# Designing a minibinder against the molybdopterin synthase sulfur carrier subunit

The target is the molybdopterin synthase sulfur carrier subunit from the Terrabacteria group.

Target sequence: MTVQIRVFAHLKTVLGAETLSADLSEGASVAELLGYLQEVYPELRRWRSSVRVAVNWEYVPADTALQEGDEVALIPPVSGG

Starting binder: PSPAMSALLDALEIGRVMVRSGASEQELRARFEEMVPPEPEFLRIAEELIRAHREGREAFDRLAARYLQ

Here is the predicted structure of the unmutated complex.
Amino acid sequence: MTVQIRVFAHLKTVLGAETLSADLSEGASVAELLGYLQEVYPELRRWRSSVRVAVNWEYVPADTALQEGDEVALIPPVSGG
Amino acid sequence: PSPAMSALLDALEIGRVMVRSGASEQELRARFEEMVPPEPEFLRIAEELIRAHREGREAFDRLAARYLQ
């Protein structure tokens, strides 16, 4: 399945994009998504423990399963914190 | 949209996620202080949203939706 990820705040500049695309196994988890993104976008490794994923406008546990049509967002931490 | 308006809109969208996820008023204020440009009208919008958050998630969502349209 293909998942579209919206990118927010300074991550747009870091990644040079407002959206990312991930090609994942059916029923892949948020943790698997984050692993995929760090492989494709090595720039994310510096923030791997601090960037959060929202699914359908809510932060979710890493073991949450993704579905086709989910609205996914990659949200960085508050800067300086 | 202008860079300033774009930053405001991003802050509002992240604020919706935070409120839905149970963020405190203090956490929400910190995000807005980081992202909302220091223009008087934008600062007023941020304070309105902080006040709406005190009333509950539904009040926040309703007010944020007005600006995100």

All structures and changes in binding described here are computed from modelled interfaces, not measured.

## Helix 1 and the edge of helix 2

The first step, with the starting binder as the reference, is Asp10Arg. In binder helix 1, Asp10 lies against target Phe8 and forms a salt bridge with target Lys12. The variant ranks far lower, and the model cannot place it reliably on the target. Reversing the charge probably turns attraction to the lysine into repulsion.

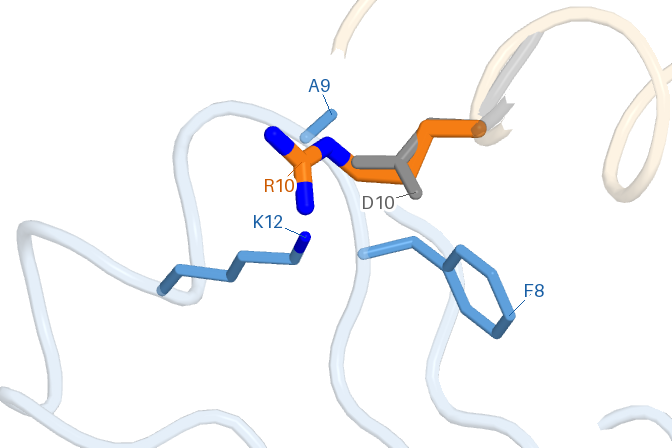
Asp10Arg overlaid on the reference pose near target Phe8, Ala9 and Lys12, with the old side chain gray, the new one orange and target residues blue. Here and below, any dashes link polar atoms that lie close in one sampled model; some don't hold up in repeat predictions, and the text doesn't count them.

Ala30Glu alters a helix 2 residue that only grazes target Val78. The ranking is essentially unchanged, so alanine stays. Glutamate makes the same marginal contact, suggesting that this position contributes little.

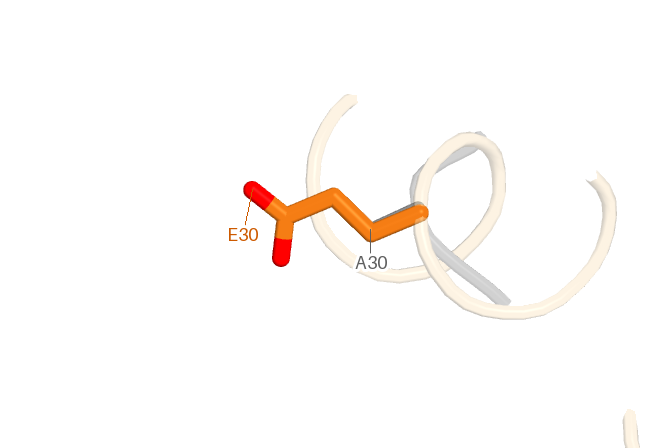
Ala30Glu, with no target residue close enough to be drawn.

Back in helix 1, Ile14Pro replaces a side chain that rests against target Phe8 and Ile75. This design falls far below the reference and has no dependable binding position. Proline lacks the amide hydrogen needed within a helix, so it likely distorts the backbone as well as removing hydrophobic contact.

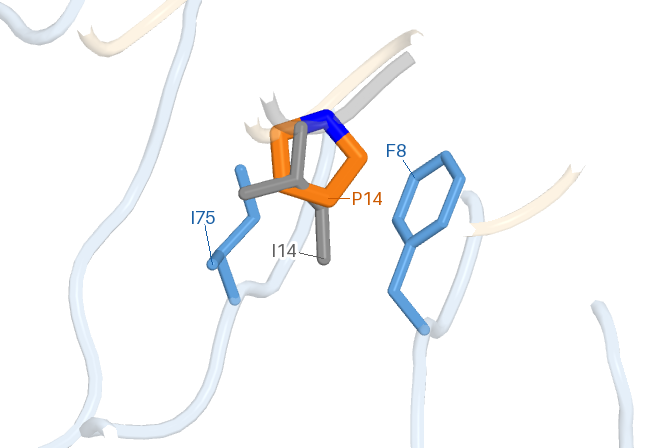
Ile14Pro overlaid on the reference pose, with target Phe8 and Ile75.

Further along, binder Ser21 touches target Tyr59 and hydrogen-bonds to its backbone. With Ser21Phe, the design ranks far lower, and its placement becomes uncertain. The ring cannot supply serine's hydrogen bond and may be too large for the space.

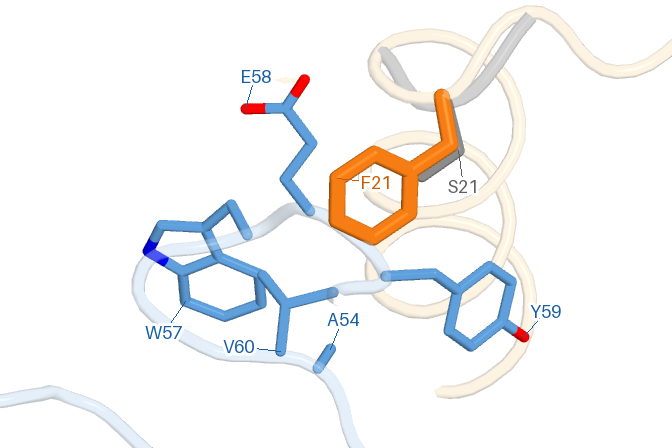
Ser21Phe overlaid on the reference pose, with target Ala54, Trp57, Glu58, Tyr59 and Val60.

Ser21Tyr puts a ring bearing a hydroxyl at the same contact with target Tyr59. It ranks lower than the reference, again without a trustworthy arrangement of the two chains. Tyrosine holds its hydroxyl much farther out than serine does, and both results suggest that this site needs a small residue.

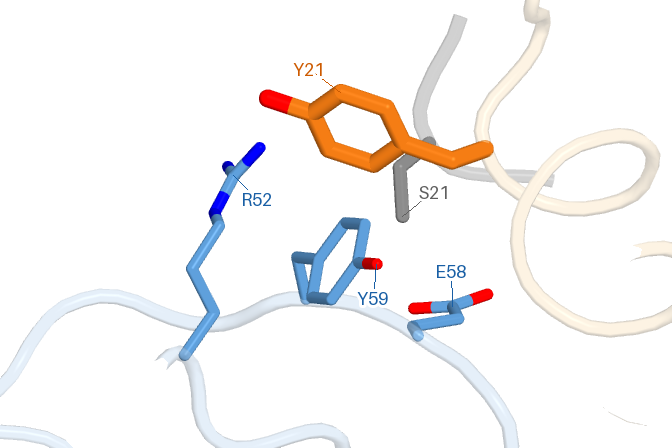
Ser21Tyr, with target Arg52, Glu58 and Tyr59.

The neighboring replacement, Arg20Lys, changes a side chain lying along target Trp57. The variant ranks about level with the reference and is not kept. Lysine contacts target Trp57 and Glu58 and hydrogen-bonds to the backbone of target Asn56, while binder Glu34 loses a hydrogen bond to target Ser79. Either long, positive side chain appears to serve.

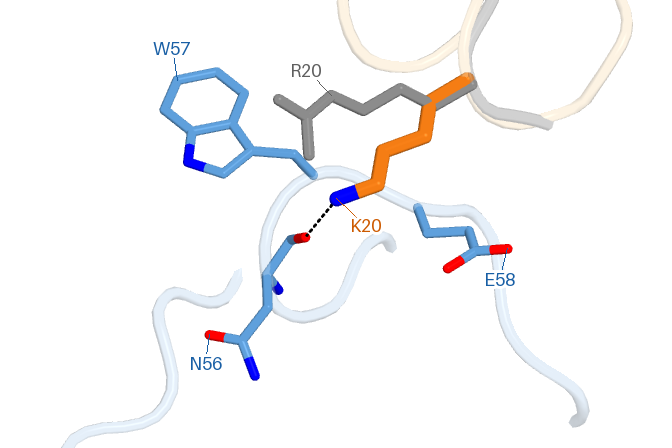
Arg20Lys, with target Asn56, Trp57 and Glu58.

## Around target Ala9 and Phe8

In helix 2, Met35Glu replaces a methionine that sits against target Ala9. The design ranks higher and becomes the reference. Glutamate makes only glancing contact with that alanine, so the contacts do not explain the gain.

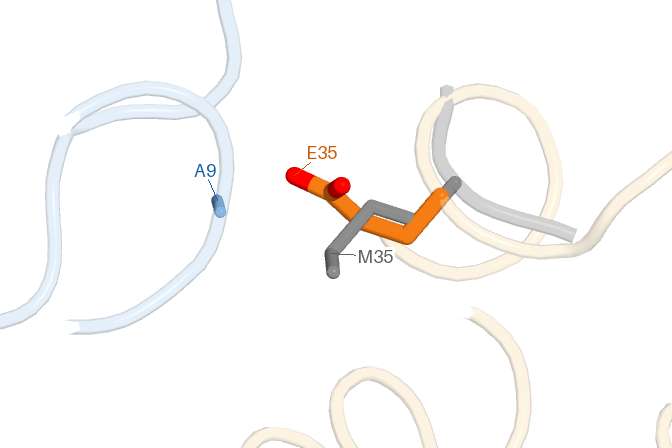
Met35Glu, with target Ala9.

Next comes Glu13Tyr in helix 1, where glutamate forms a salt bridge with target Arg6 and touches target Phe8 and Trp57. This variant ranks far higher and is carried forward. Tyrosine lies against target Arg6, Phe8, Trp57, Glu71 and Ala73 and hydrogen-bonds to that glutamate. Elsewhere, binder Arg20 gains a hydrogen bond to the backbone of target Trp57 and a salt bridge with target Glu58, and binder Leu68 now meets the tryptophan. A broad ring probably covers this partly aromatic patch well enough to outweigh the lost salt bridge to the target's arginine.

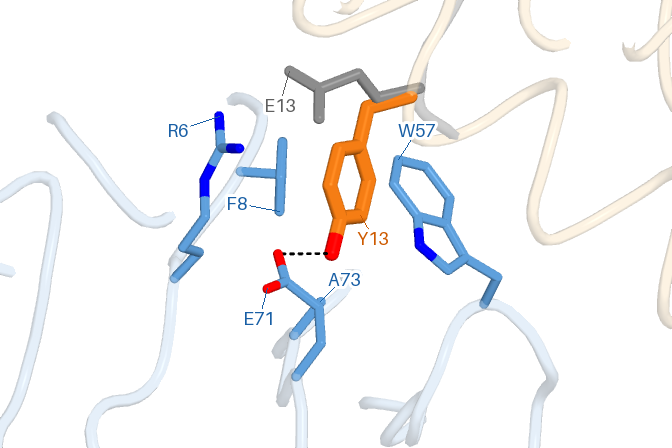
Glu13Tyr, with target Arg6, Phe8, Trp57, Glu71 and Ala73.

## The target's C-terminal loop

Binder Arg31, in helix 2, hydrogen-bonds to the backbone of target Pro76 and leans on target Val78. Arg31Tyr ranks lower than the reference. The ring keeps the valine contact but not the hydrogen bond. Binder Glu34 also loses its hold on target Val78 and Ser79, although binder Arg20 gains contact with target Glu58. Arginine may help position the loop for its neighbor.

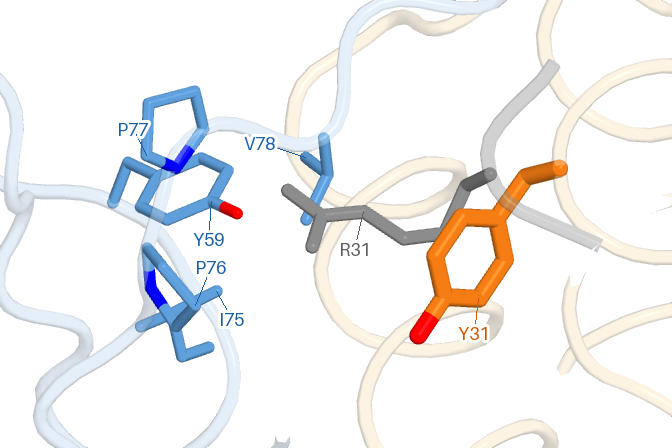
Arg31Tyr, with target Tyr59, Ile75, Pro76, Pro77 and Val78.

Arg31Lys retains the positive charge beside target Pro76 and Val78. It too ranks lower, so arginine stays. Lysine misses the backbone hydrogen bond and scarcely reaches the valine. Binder Arg20 loses its salt bridge, and binder Glu34 loses a hydrogen bond that the reference makes to the backbone of target Gly80. Charge alone seems insufficient: arginine's reach and hydrogen-bonding geometry probably matter.

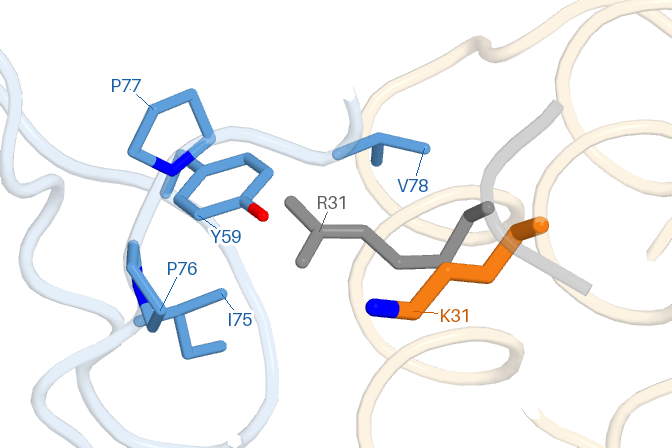
Arg31Lys, with target Tyr59, Ile75, Pro76, Pro77 and Val78.

## Around target Trp57

Tyr13Phe removes the hydroxyl through which the binder's ring hydrogen-bonds to target Glu71. The result is a lower rank, and tyrosine is retained. Phenylalanine still covers target Arg6, Phe8, Trp57 and Ala73 but no longer reaches the glutamate. The Arg20 salt bridge and the bond from binder Glu34 to target Gly80 also disappear. The hydroxyl thus appears to contribute, perhaps by fixing the ring's position.

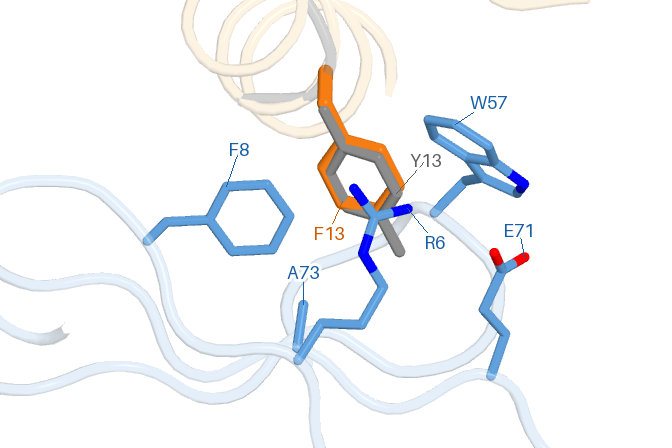
Tyr13Phe, with target Arg6, Phe8, Trp57, Glu71 and Ala73.

One helical turn away, binder Arg16 rests against target Trp57 in the reference. Arg16Phe drops the design far down the ranking. Phenylalanine touches the same tryptophan, so the contacts leave the loss unexplained. One possibility is that arginine offers a favorable cation–π interaction that a neutral ring cannot.

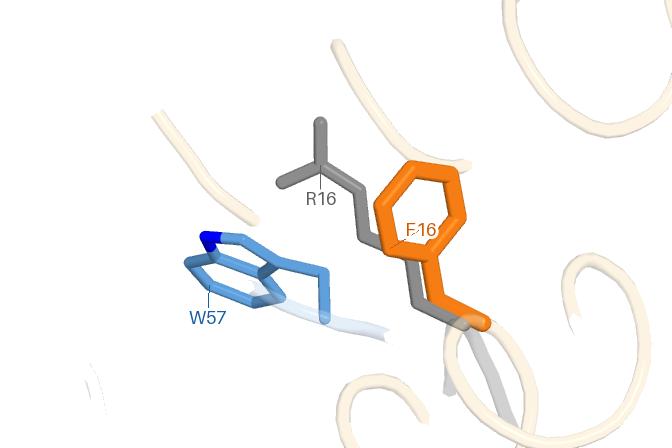
Arg16Phe, with target Trp57.

## Helix 3 and the rim of the interface

His53Phe lies in binder helix 3, where histidine has no persistent contact with the target. The variant ranks higher and takes over as the reference. Phenylalanine also stays clear of the target, and binder Arg20 loses its hydrogen bond to target Trp57 and salt bridge with target Glu58. The interface contacts do not account for the gain, which might come from better packing within the binder.

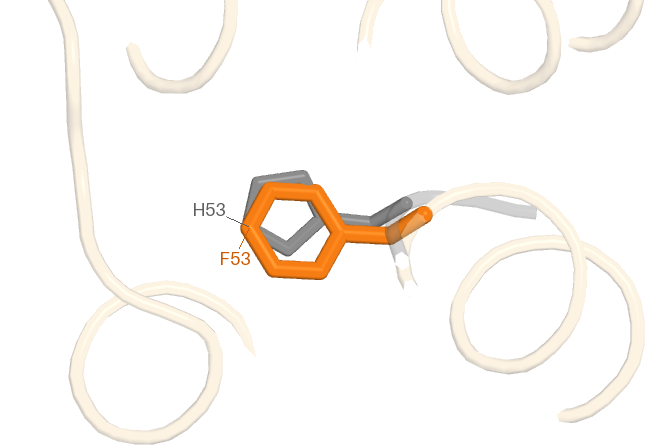
His53Phe, with no target residue near enough to be shown.

Glu34Ser shortens a helix 2 side chain that touches target Val78 and Ser79 and hydrogen-bonds to that serine's side chain and backbone, as well as the backbone of target Gly80. The rank hardly moves, and glutamate stays. The new serine only brushes the loop, suggesting that these hydrogen bonds add little, perhaps because water can replace them.

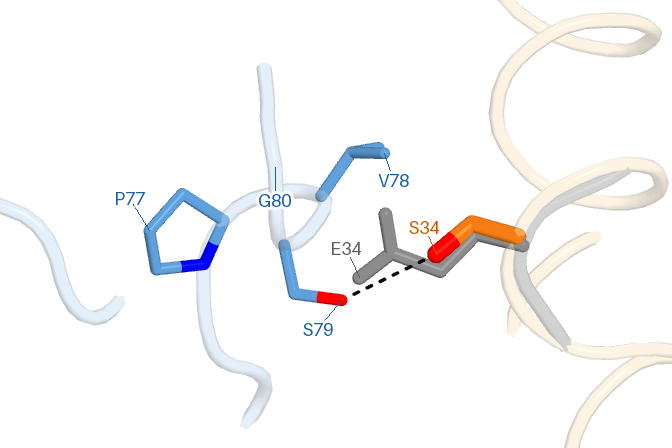
Glu34Ser, with target Pro77, Val78, Ser79 and Gly80.

Binder Asp10 now forms salt bridges with target Arg6 and Lys12 while touching target Phe8. Asp10Gln ranks about the same and is not adopted. Glutamine keeps the phenylalanine contact and hydrogen-bonds to the lysine. Taken with Asp10Arg, this suggests that the site tolerates a neutral polar group but resists a positive one.

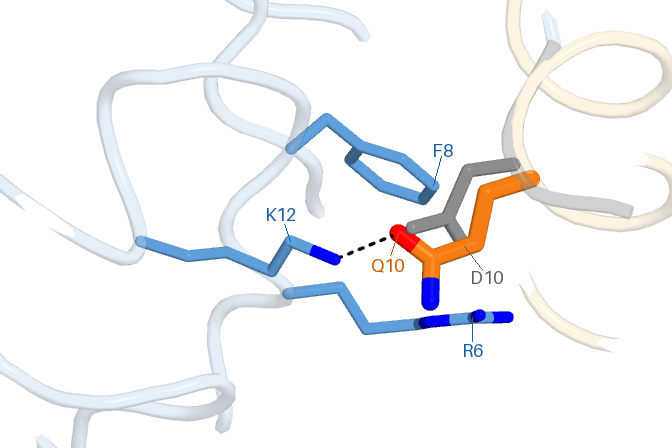
Asp10Gln, with target Arg6, Phe8 and Lys12.

## Helices 4 and 1 beside target Trp57

In helix 4, Leu68Glu replaces a leucine that nestles against target Trp57. The design ranks far below the reference. Glutamate makes no lasting target contact, probably because its charge favors water over the tryptophan's nonpolar surface.

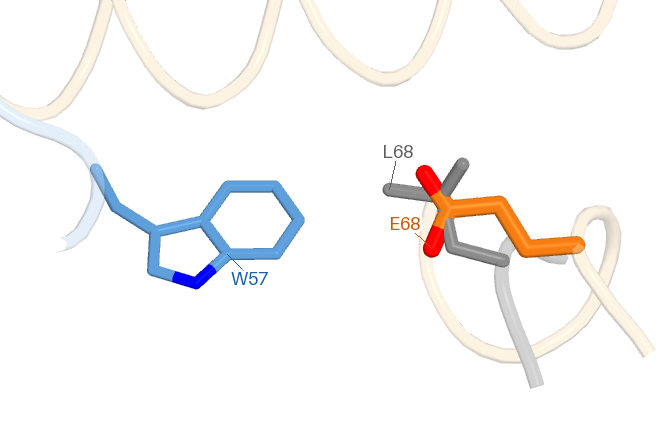
Leu68Glu, with target Trp57.

Arg20Gln places a shorter, neutral side chain where the binder's arginine lies along target Trp57. This replacement ranks lower and is set aside. Glutamine only skims target Trp57 and Glu58. Since lysine was tolerated earlier, length, positive charge or both seem to matter here.

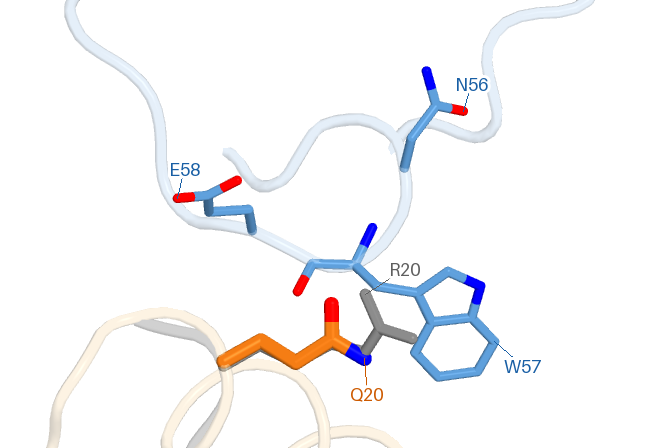
Arg20Gln, with target Asn56, Trp57 and Glu58.

## The resulting design

The best design carries Glu13Tyr, Met35Glu and His53Phe. It ranks far higher than the starting binder, and its interface is predicted with confidence.

Final binder: PSPAMSALLDALYIGRVMVRSGASEQELRARFEEEVPPEPEFLRIAEELIRAFREGREAFDRLAARYLQ

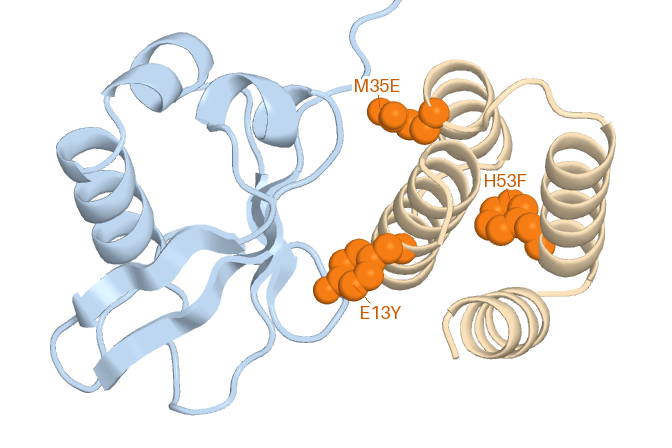
The whole final complex, with the target pale blue, the binder pale orange and side chains that differ from the start as orange spheres.

## What the target wants

The predictions favor a binder whose first helix covers the patch around target Phe8, Trp57 and Ile75. Binder Tyr13 supplies both a ring and a hydroxyl for target Glu71. Binder Ile14 and Val17 provide hydrophobic contact, although the valine was never varied. Around target Trp57, the preferred binder residues are arginine at 16, arginine or lysine at 20 and nonpolar leucine at 68.

At the edges, the binder fares best with aspartate or glutamine at 10, a small serine at 21 and arginine at 31, the last two bonding to the target's backbone. Positions 30 and 34 tolerate the replacements tried, while binder Glu35 and Phe53 are favored for reasons the contacts do not reveal.

The modelled results argue against positive charge at binder position 10, proline at 14, rings at 16, 21 or 31, lysine at 31, glutamine at 20 and negative charge at 68.